Scientist: The target is a DUF2285 domain-containing protein from Hyphomicrobiales: MPKQPNSHIANAAPTSSVPTGYDEDRMLTYIRLLDASAEGTDWREVARIVLHIDPEREPERAFRAWATHLARARWMTRKRNELRQLHDEWWG

The starting nanobody, numbered sequentially rather than by an antibody scheme, is: QLQLVESGGGLVQAGGSLRLSCTASGSVSIVGWFRQGPGKEREFVAYIDLITGRTYYADSVKGRFTISRDNAKNTLYLQMNSLKSEDTAVYYCAAIPLSDPSLLVWGKGTRVTVSS

Modelled complex:
Amino acid sequence: MPKQPNSHIANAAPTSSVPTGYDEDRMLTYIRLLDASAEGTDWREVARIVLHIDPEREPERAFRAWATHLARARWMTRKRNELRQLHDEWWG
Amino acid sequence: QLQLVESGGGLVQAGGSLRLSCTASGSVSIVGWFRQGPGKEREFVAYIDLITGRTYYADSVKGRFTISRDNAKNTLYLQMNSLKSEDTAVYYCAAIPLSDPSLLVWGKGTRVTVSS
Repeated sequence: MPKQPNSHIANAAPTSSVPTGYDEDRMLTYIRLLDASAEGTDWREVARIVLHIDPEREPERAFRAWATHLARARWMTRKRNELRQLHDEWWG
Repeated sequence: QLQLVESGGGLVQAGGSLRLSCTASGSVSIVGWFRQGPGKEREFVAYIDLITGRTYYADSVKGRFTISRDNAKNTLYLQMNSLKSEDTAVYYCAAIPLSDPSLLVWGKGTRVTVSS
């Protein structure tokens, strides 16, 4: 059974405590979400442009997708930073 | 398991004010408010990103509604001023737990009725 094309963003990010294939396939999306957050970009424009969900037609779906994927991206960054800090403490 | 408890809803005359509360049982990163009026679909009202401190308000409530927070109580407030009959709805808070960033947890809702 064929999978949907990667152009479709799930309504919520994965719940796994480790990175998944979905996460790997969407690393560029996560980077774009983090960049937009740092720049203060309107979440509705981010949902429209980056996630391809119209926030005026589907406000709940757009918000859920935006909020969970942004939070997932932040979580992945923290895990990477935690591992780097542990490495530095061992060698520093 | 994050729990959200809303309170502060009630009956108020147009032009009046109410303050809603959303208390979380754990740490959260993004908290949003939604509302659902009679016969309507749930619509976005406002959010706060607790990581950056940024807030965003829907055009229909901008200037009348304000989010504030009390970190010691793990509580967000939605101050609603200059209420109009179209603000009548069940108001829901929704939040992203820091421990599980892919989950959007919803509260049970609190009813706000604005009479003219």

Colleague: All structures and binding outcomes here are computed predictions, not measurements.

Scientist: The first round puts threonine in place of the binder's Ile96, which rests against the target's Ala67 and Thr68. Briefly, what does that do to binding?

Colleague: No real effect is predicted, so Ile96 stays. Threonine keeps both contacts and adds the target's Ala71. Its similar branched shape probably fits the same space.

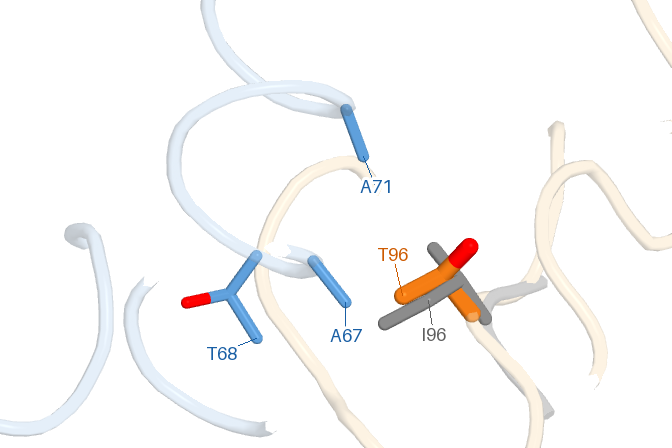
Threonine (orange) in place of Ile96 (gray), with target residues Ala67, Thr68 and Ala71 (blue). These views use one predicted model apiece and draw its polar contacts as dashes; the text goes by what most predictions agree on, which may be fewer bonds.

Scientist: Next come methionine in place of Ile30, which touches the target's Trp66 and Ala67, and aspartate in place of Ile51, which touches its Arg74. Is this a stronger binder?

Colleague: No, it's predicted to be far weaker, and both are dropped. On the target, methionine meets Ala67, Leu70 and Ala71, while aspartate forms a salt bridge with Arg74. Contacts shift elsewhere too, with the binder's Tyr56 losing its hydrogen bond to target Asp42. That rearrangement may outweigh the new bridge, but neither mutation can be blamed alone.

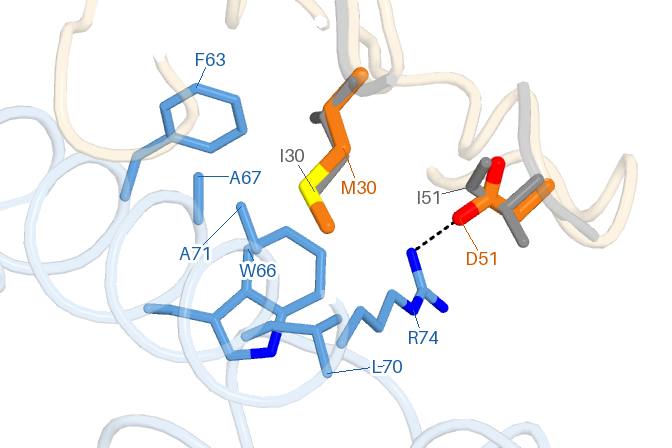
Methionine in place of Ile30 and aspartate in place of Ile51, with target Trp66, Ala67, Leu70, Ala71 and Arg74.

Scientist: The binder's Leu103 only grazes target Thr68. Where does serine in its place land relative to the best design so far?

Colleague: On par in the predictions, so leucine stays. Serine also just brushes Thr68, which suggests little is at stake in that contact.

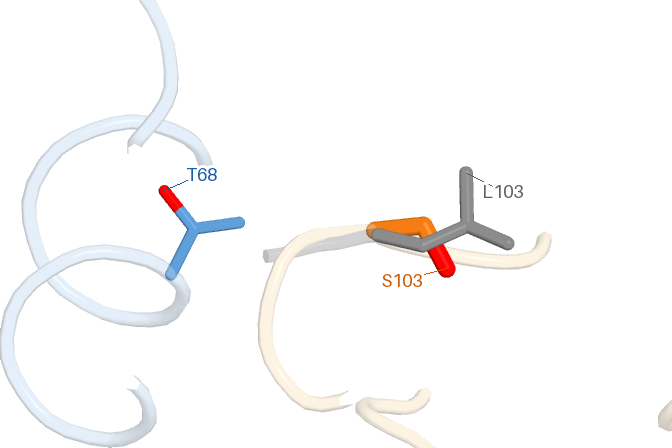
Serine in place of Leu103, with target Thr68.

Scientist: Now isoleucine in place of Tyr47, and arginine in place of Tyr56. The first tyrosine lies against target Trp43, Phe63 and Trp66; the second touches target Asp42, Trp43 and Arg44, hydrogen-bonding to Asp42. The effect on binding?

Colleague: The pair improves predicted binding, and both carry forward. Isoleucine keeps the same aromatic partners. Arginine makes a salt bridge with Asp42 and a hydrogen bond to the target's Gly40 backbone, while neighboring contacts shift. Pairing opposite charges plausibly helps, though the mutations' contributions can't be separated.

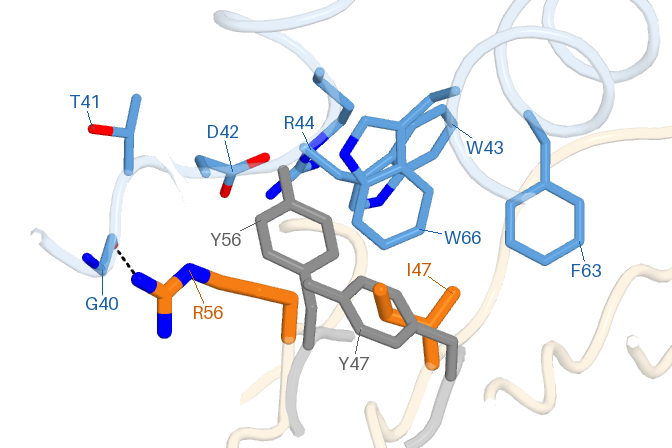
Isoleucine in place of Tyr47 and arginine in place of Tyr56, with target Gly40, Asp42, Trp43, Phe63 and Trp66.

Scientist: Does glutamate in place of Ile96, against target Ala67 and Thr68, make a stronger binder?

Colleague: No, a far weaker one is predicted, so Ile96 remains. No reliable binding pose emerges. A longer, charged side chain may be costly to bury against that uncharged patch of helix.

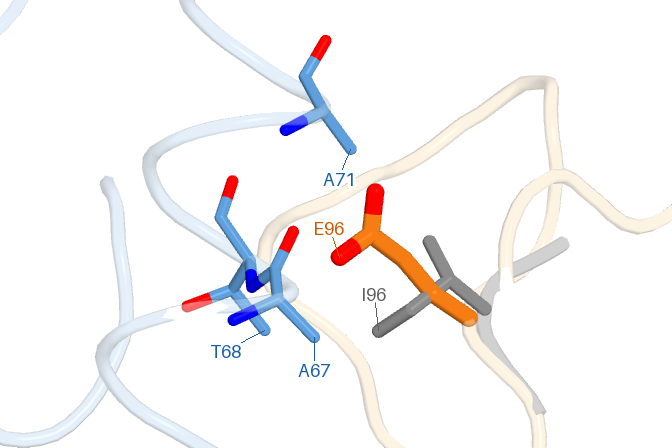
Glutamate in place of Ile96, overlaid on the earlier pose, with target Ala67, Thr68 and Ala71.

Scientist: This round has glutamate in place of Asp49, which forms a salt bridge with target Arg74, and valine in place of Ala94, which scarcely reaches target Phe63. Where does it land?

Colleague: Far below the best design so far, as modelled, and neither is kept. Glutamate retains the bridge and touches target Trp66, and valine settles against Phe63, but the binder's Ile96 loses target Thr68. Extra bulk at either position might nudge the binder out of place.

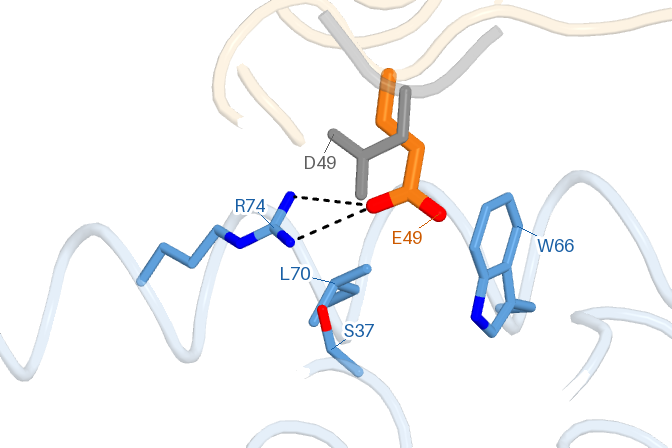
Glutamate in place of Asp49, with target Trp66 and Arg74.

Scientist: What does arginine in place of Asp49, the partner of target Arg74, do to binding?

Colleague: It severely impairs predicted binding and is discarded. There's no dependable pose to inspect, but swapping a salt bridge for facing positive charges is a likely cause.

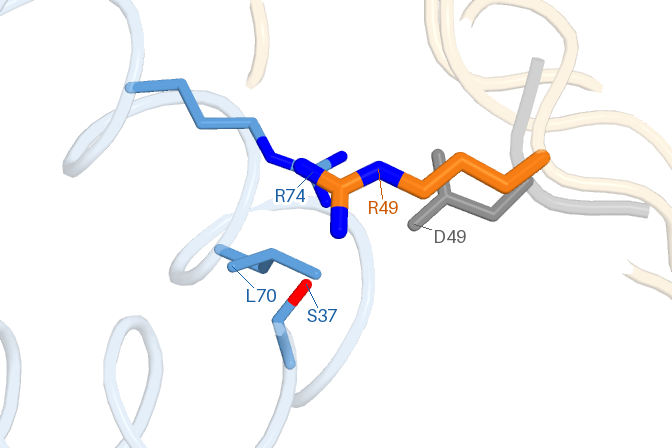
Arginine in place of Asp49, overlaid on the earlier pose, with target Ser37, Leu70 and Arg74.

Scientist: Is the binder stronger with tyrosine in place of Ile96, next to target Ala67 and Thr68?

Colleague: No, it's expected to be much weaker, so isoleucine stays. The binder's placement becomes uncertain. Since threonine is tolerated and glutamate isn't, the space probably suits only compact side chains.

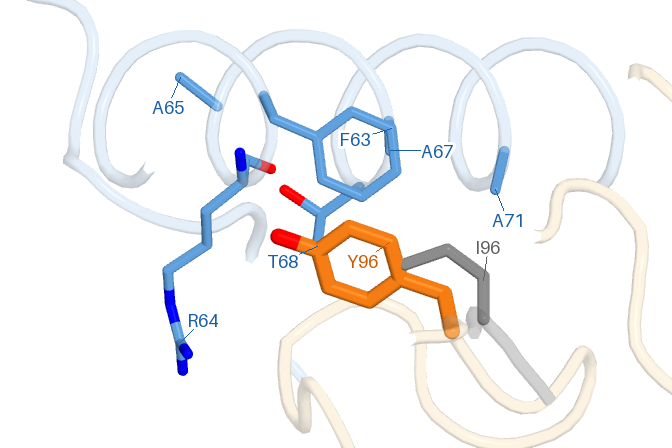
Tyrosine in place of Ile96, overlaid on the earlier pose, with target Arg64, Ala67 and Thr68.

Scientist: And where does tyrosine in place of Asp49, opposite target Arg74, land?

Colleague: Far below the best design so far in the predictions, so it's set aside. No convincing pose is found. The neutral ring can't form the salt bridge and may also crowd the site.

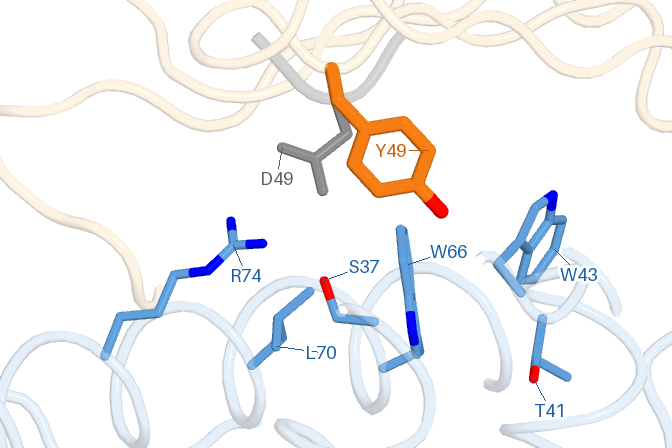
Tyrosine in place of Asp49, with target Trp43, Trp66, Leu70 and Arg74.

Scientist: The binder's Asp100 has no consistent contact with the target. How does leucine in its place affect binding?

Colleague: It improves modelled binding and is kept. Leucine only skims target Thr15, while the binder's Arg42 and Pro101 lose their packing against target Glu60 and Arg72, respectively. These contacts don't explain the gain.

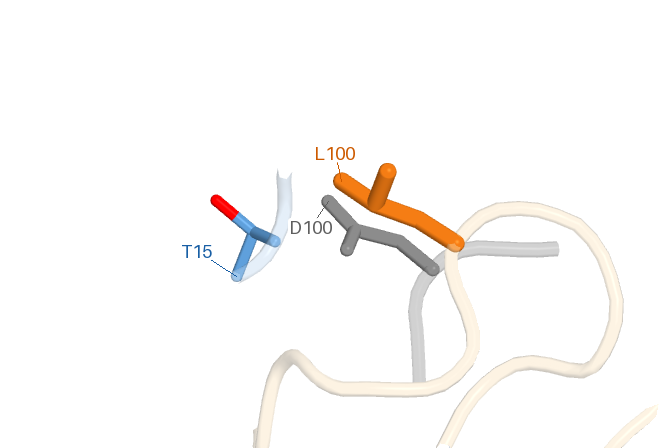
Leucine in place of Asp100, with target Thr15.

Scientist: Take serine in place of Asp49, again at the bridge to target Arg74. A stronger binder?

Colleague: No, far weaker by prediction, and Asp49 stays. The pose is unresolved. Serine is too small for crowding to be likely, which points to the lost negative charge.

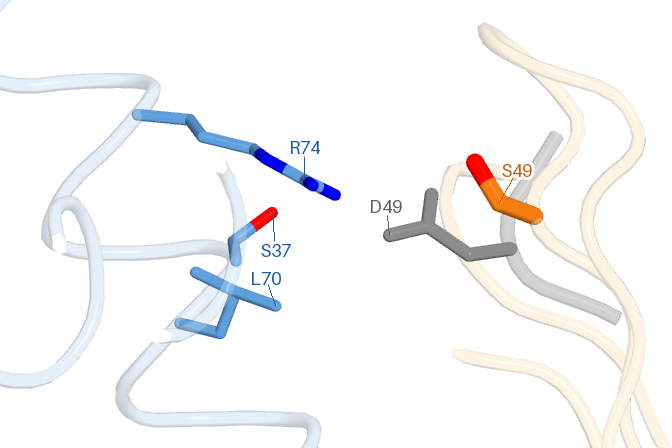
Serine in place of Asp49, overlaid on the earlier pose, with target Ser37, Leu70 and Arg74.

Scientist: The binder's Ser102 touches target Ala13 and hydrogen-bonds to the backbone of target Pro14. Where does asparagine in its place land?

Colleague: Far below the best design so far, as computed, so serine remains. No trustworthy pose results. The larger amide may not fit where the short hydroxyl reaches the backbone.

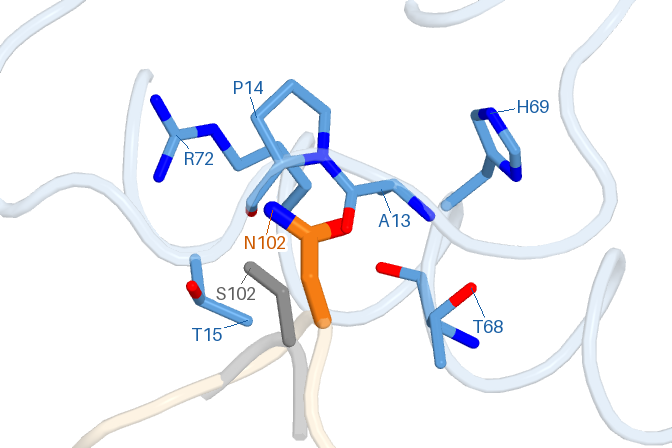
Asparagine in place of Ser102, overlaid on the earlier pose, with target Ala13, Pro14 and Thr15.

Scientist: By now the binder's Leu103 leans on target Thr15. What does arginine in its place do to binding?

Colleague: It improves predicted binding and carries forward. Arginine keeps that contact and adds a hydrogen bond to Thr15, while the binder's Leu100 gains target Ser17. Its long reach and polar tip probably suit this loop. Serine, neutral in effect on an earlier design, may be too short.

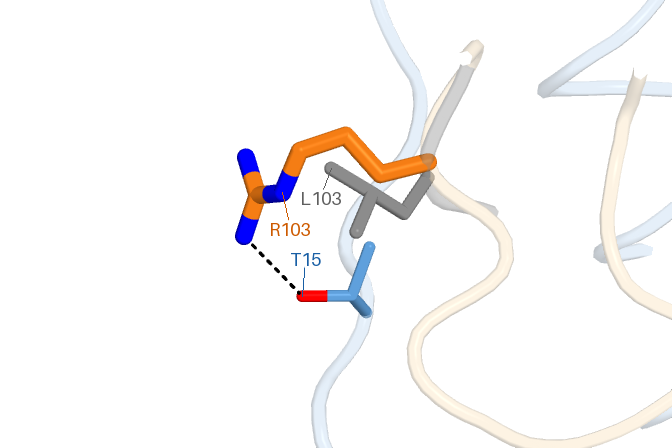
Arginine in place of Leu103, with target Thr15.

Scientist: Is binding stronger with threonine in place of Leu104, which nestles against target Phe63 and Arg64?

Colleague: No, it's predicted to be far weaker, so leucine is retained. The variant has no well-defined pose. Shorter and more polar, threonine probably covers the Phe63 ring poorly.

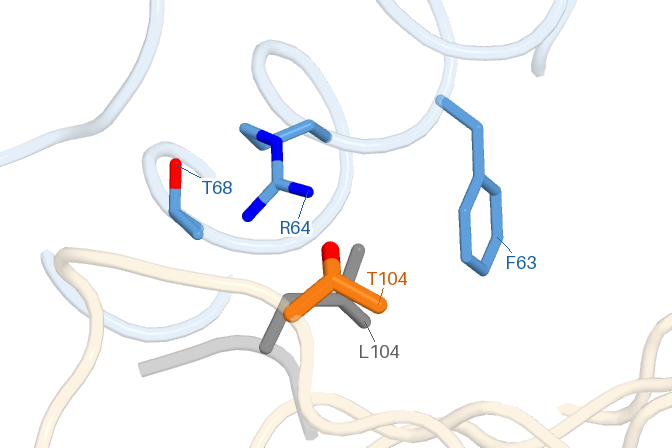
Threonine in place of Leu104, overlaid on the earlier pose, with target Phe63, Arg64 and Thr68.

Scientist: The binder's Thr52 lightly brushes target Ser37 and Arg74. Where does valine in its place land?

Colleague: Level with the best design so far in the predictions, and it isn't adopted. Valine makes the same faint contacts, so the threonine hydroxyl seems to matter little.

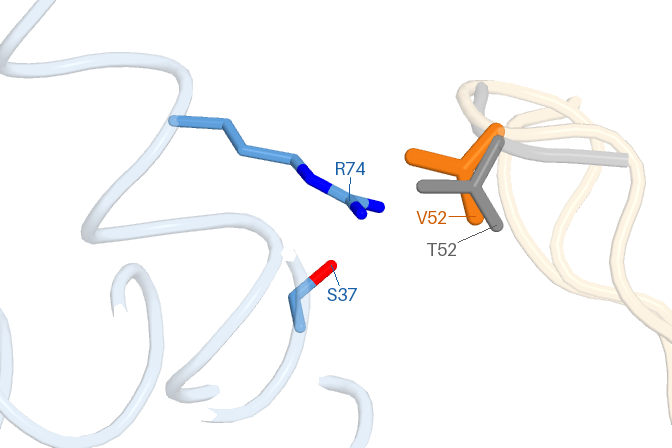
Valine in place of Thr52, with target Ser37 and Arg74.

Scientist: How does tyrosine in place of Ile51, which rests on target Arg74, affect binding?

Colleague: No appreciable effect is predicted, so isoleucine stays. Tyrosine also lies against Arg74, suggesting there's room for a ring but little benefit from one.

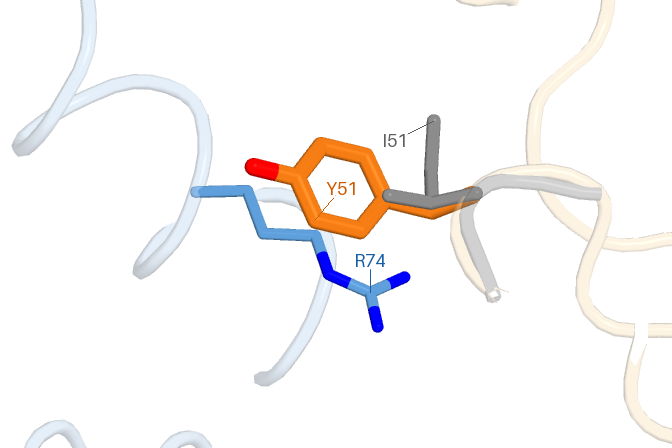
Tyrosine in place of Ile51, with target Arg74.

Scientist: Which design is best overall?

Colleague: The one with isoleucine in place of Tyr47, arginine in place of Tyr56, leucine in place of Asp100 and arginine in place of Leu103. It's predicted to bind far better than the start, with a confidently modelled interface: QLQLVESGGGLVQAGGSLRLSCTASGSVSIVGWFRQGPGKEREFVAIIDLITGRTRYADSVKGRFTISRDNAKNTLYLQMNSLKSEDTAVYYCAAIPLSLPSRLVWGKGTRVTVSS

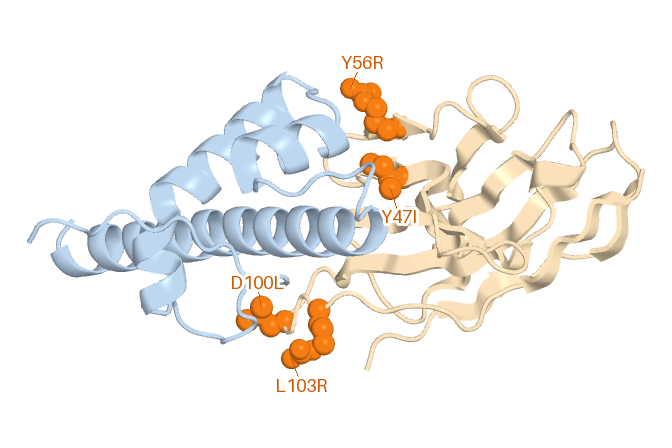
The final complex, with the target pale blue, the binder pale orange and the changed side chains as orange spheres.

Scientist: So what does this target want from a binder?

Colleague: The predictions favor hydrophobic cover for the target's Trp43, Phe63 and Trp66, supplied by the binder's Ile30, Phe34, Phe44, Ile47 and Leu104. Binder position 96 suits a compact, branched side chain against target Ala67 and Thr68.

Around that core, they favor complementary charges: binder Asp49 facing target Arg74, and binder Arg56, introduced together with Ile47, facing target Asp42. Near the target's Thr15 loop, they favor the binder's Leu100, small Ser102 and hydrogen-bonding Arg103. Binder positions 51 and 52 appear to allow some uncharged alternatives.

On the binder, the predictions argue against replacing Asp49, putting a long charged or aromatic side chain at 96, enlarging Ser102 to asparagine, or making position 104 smaller and polar.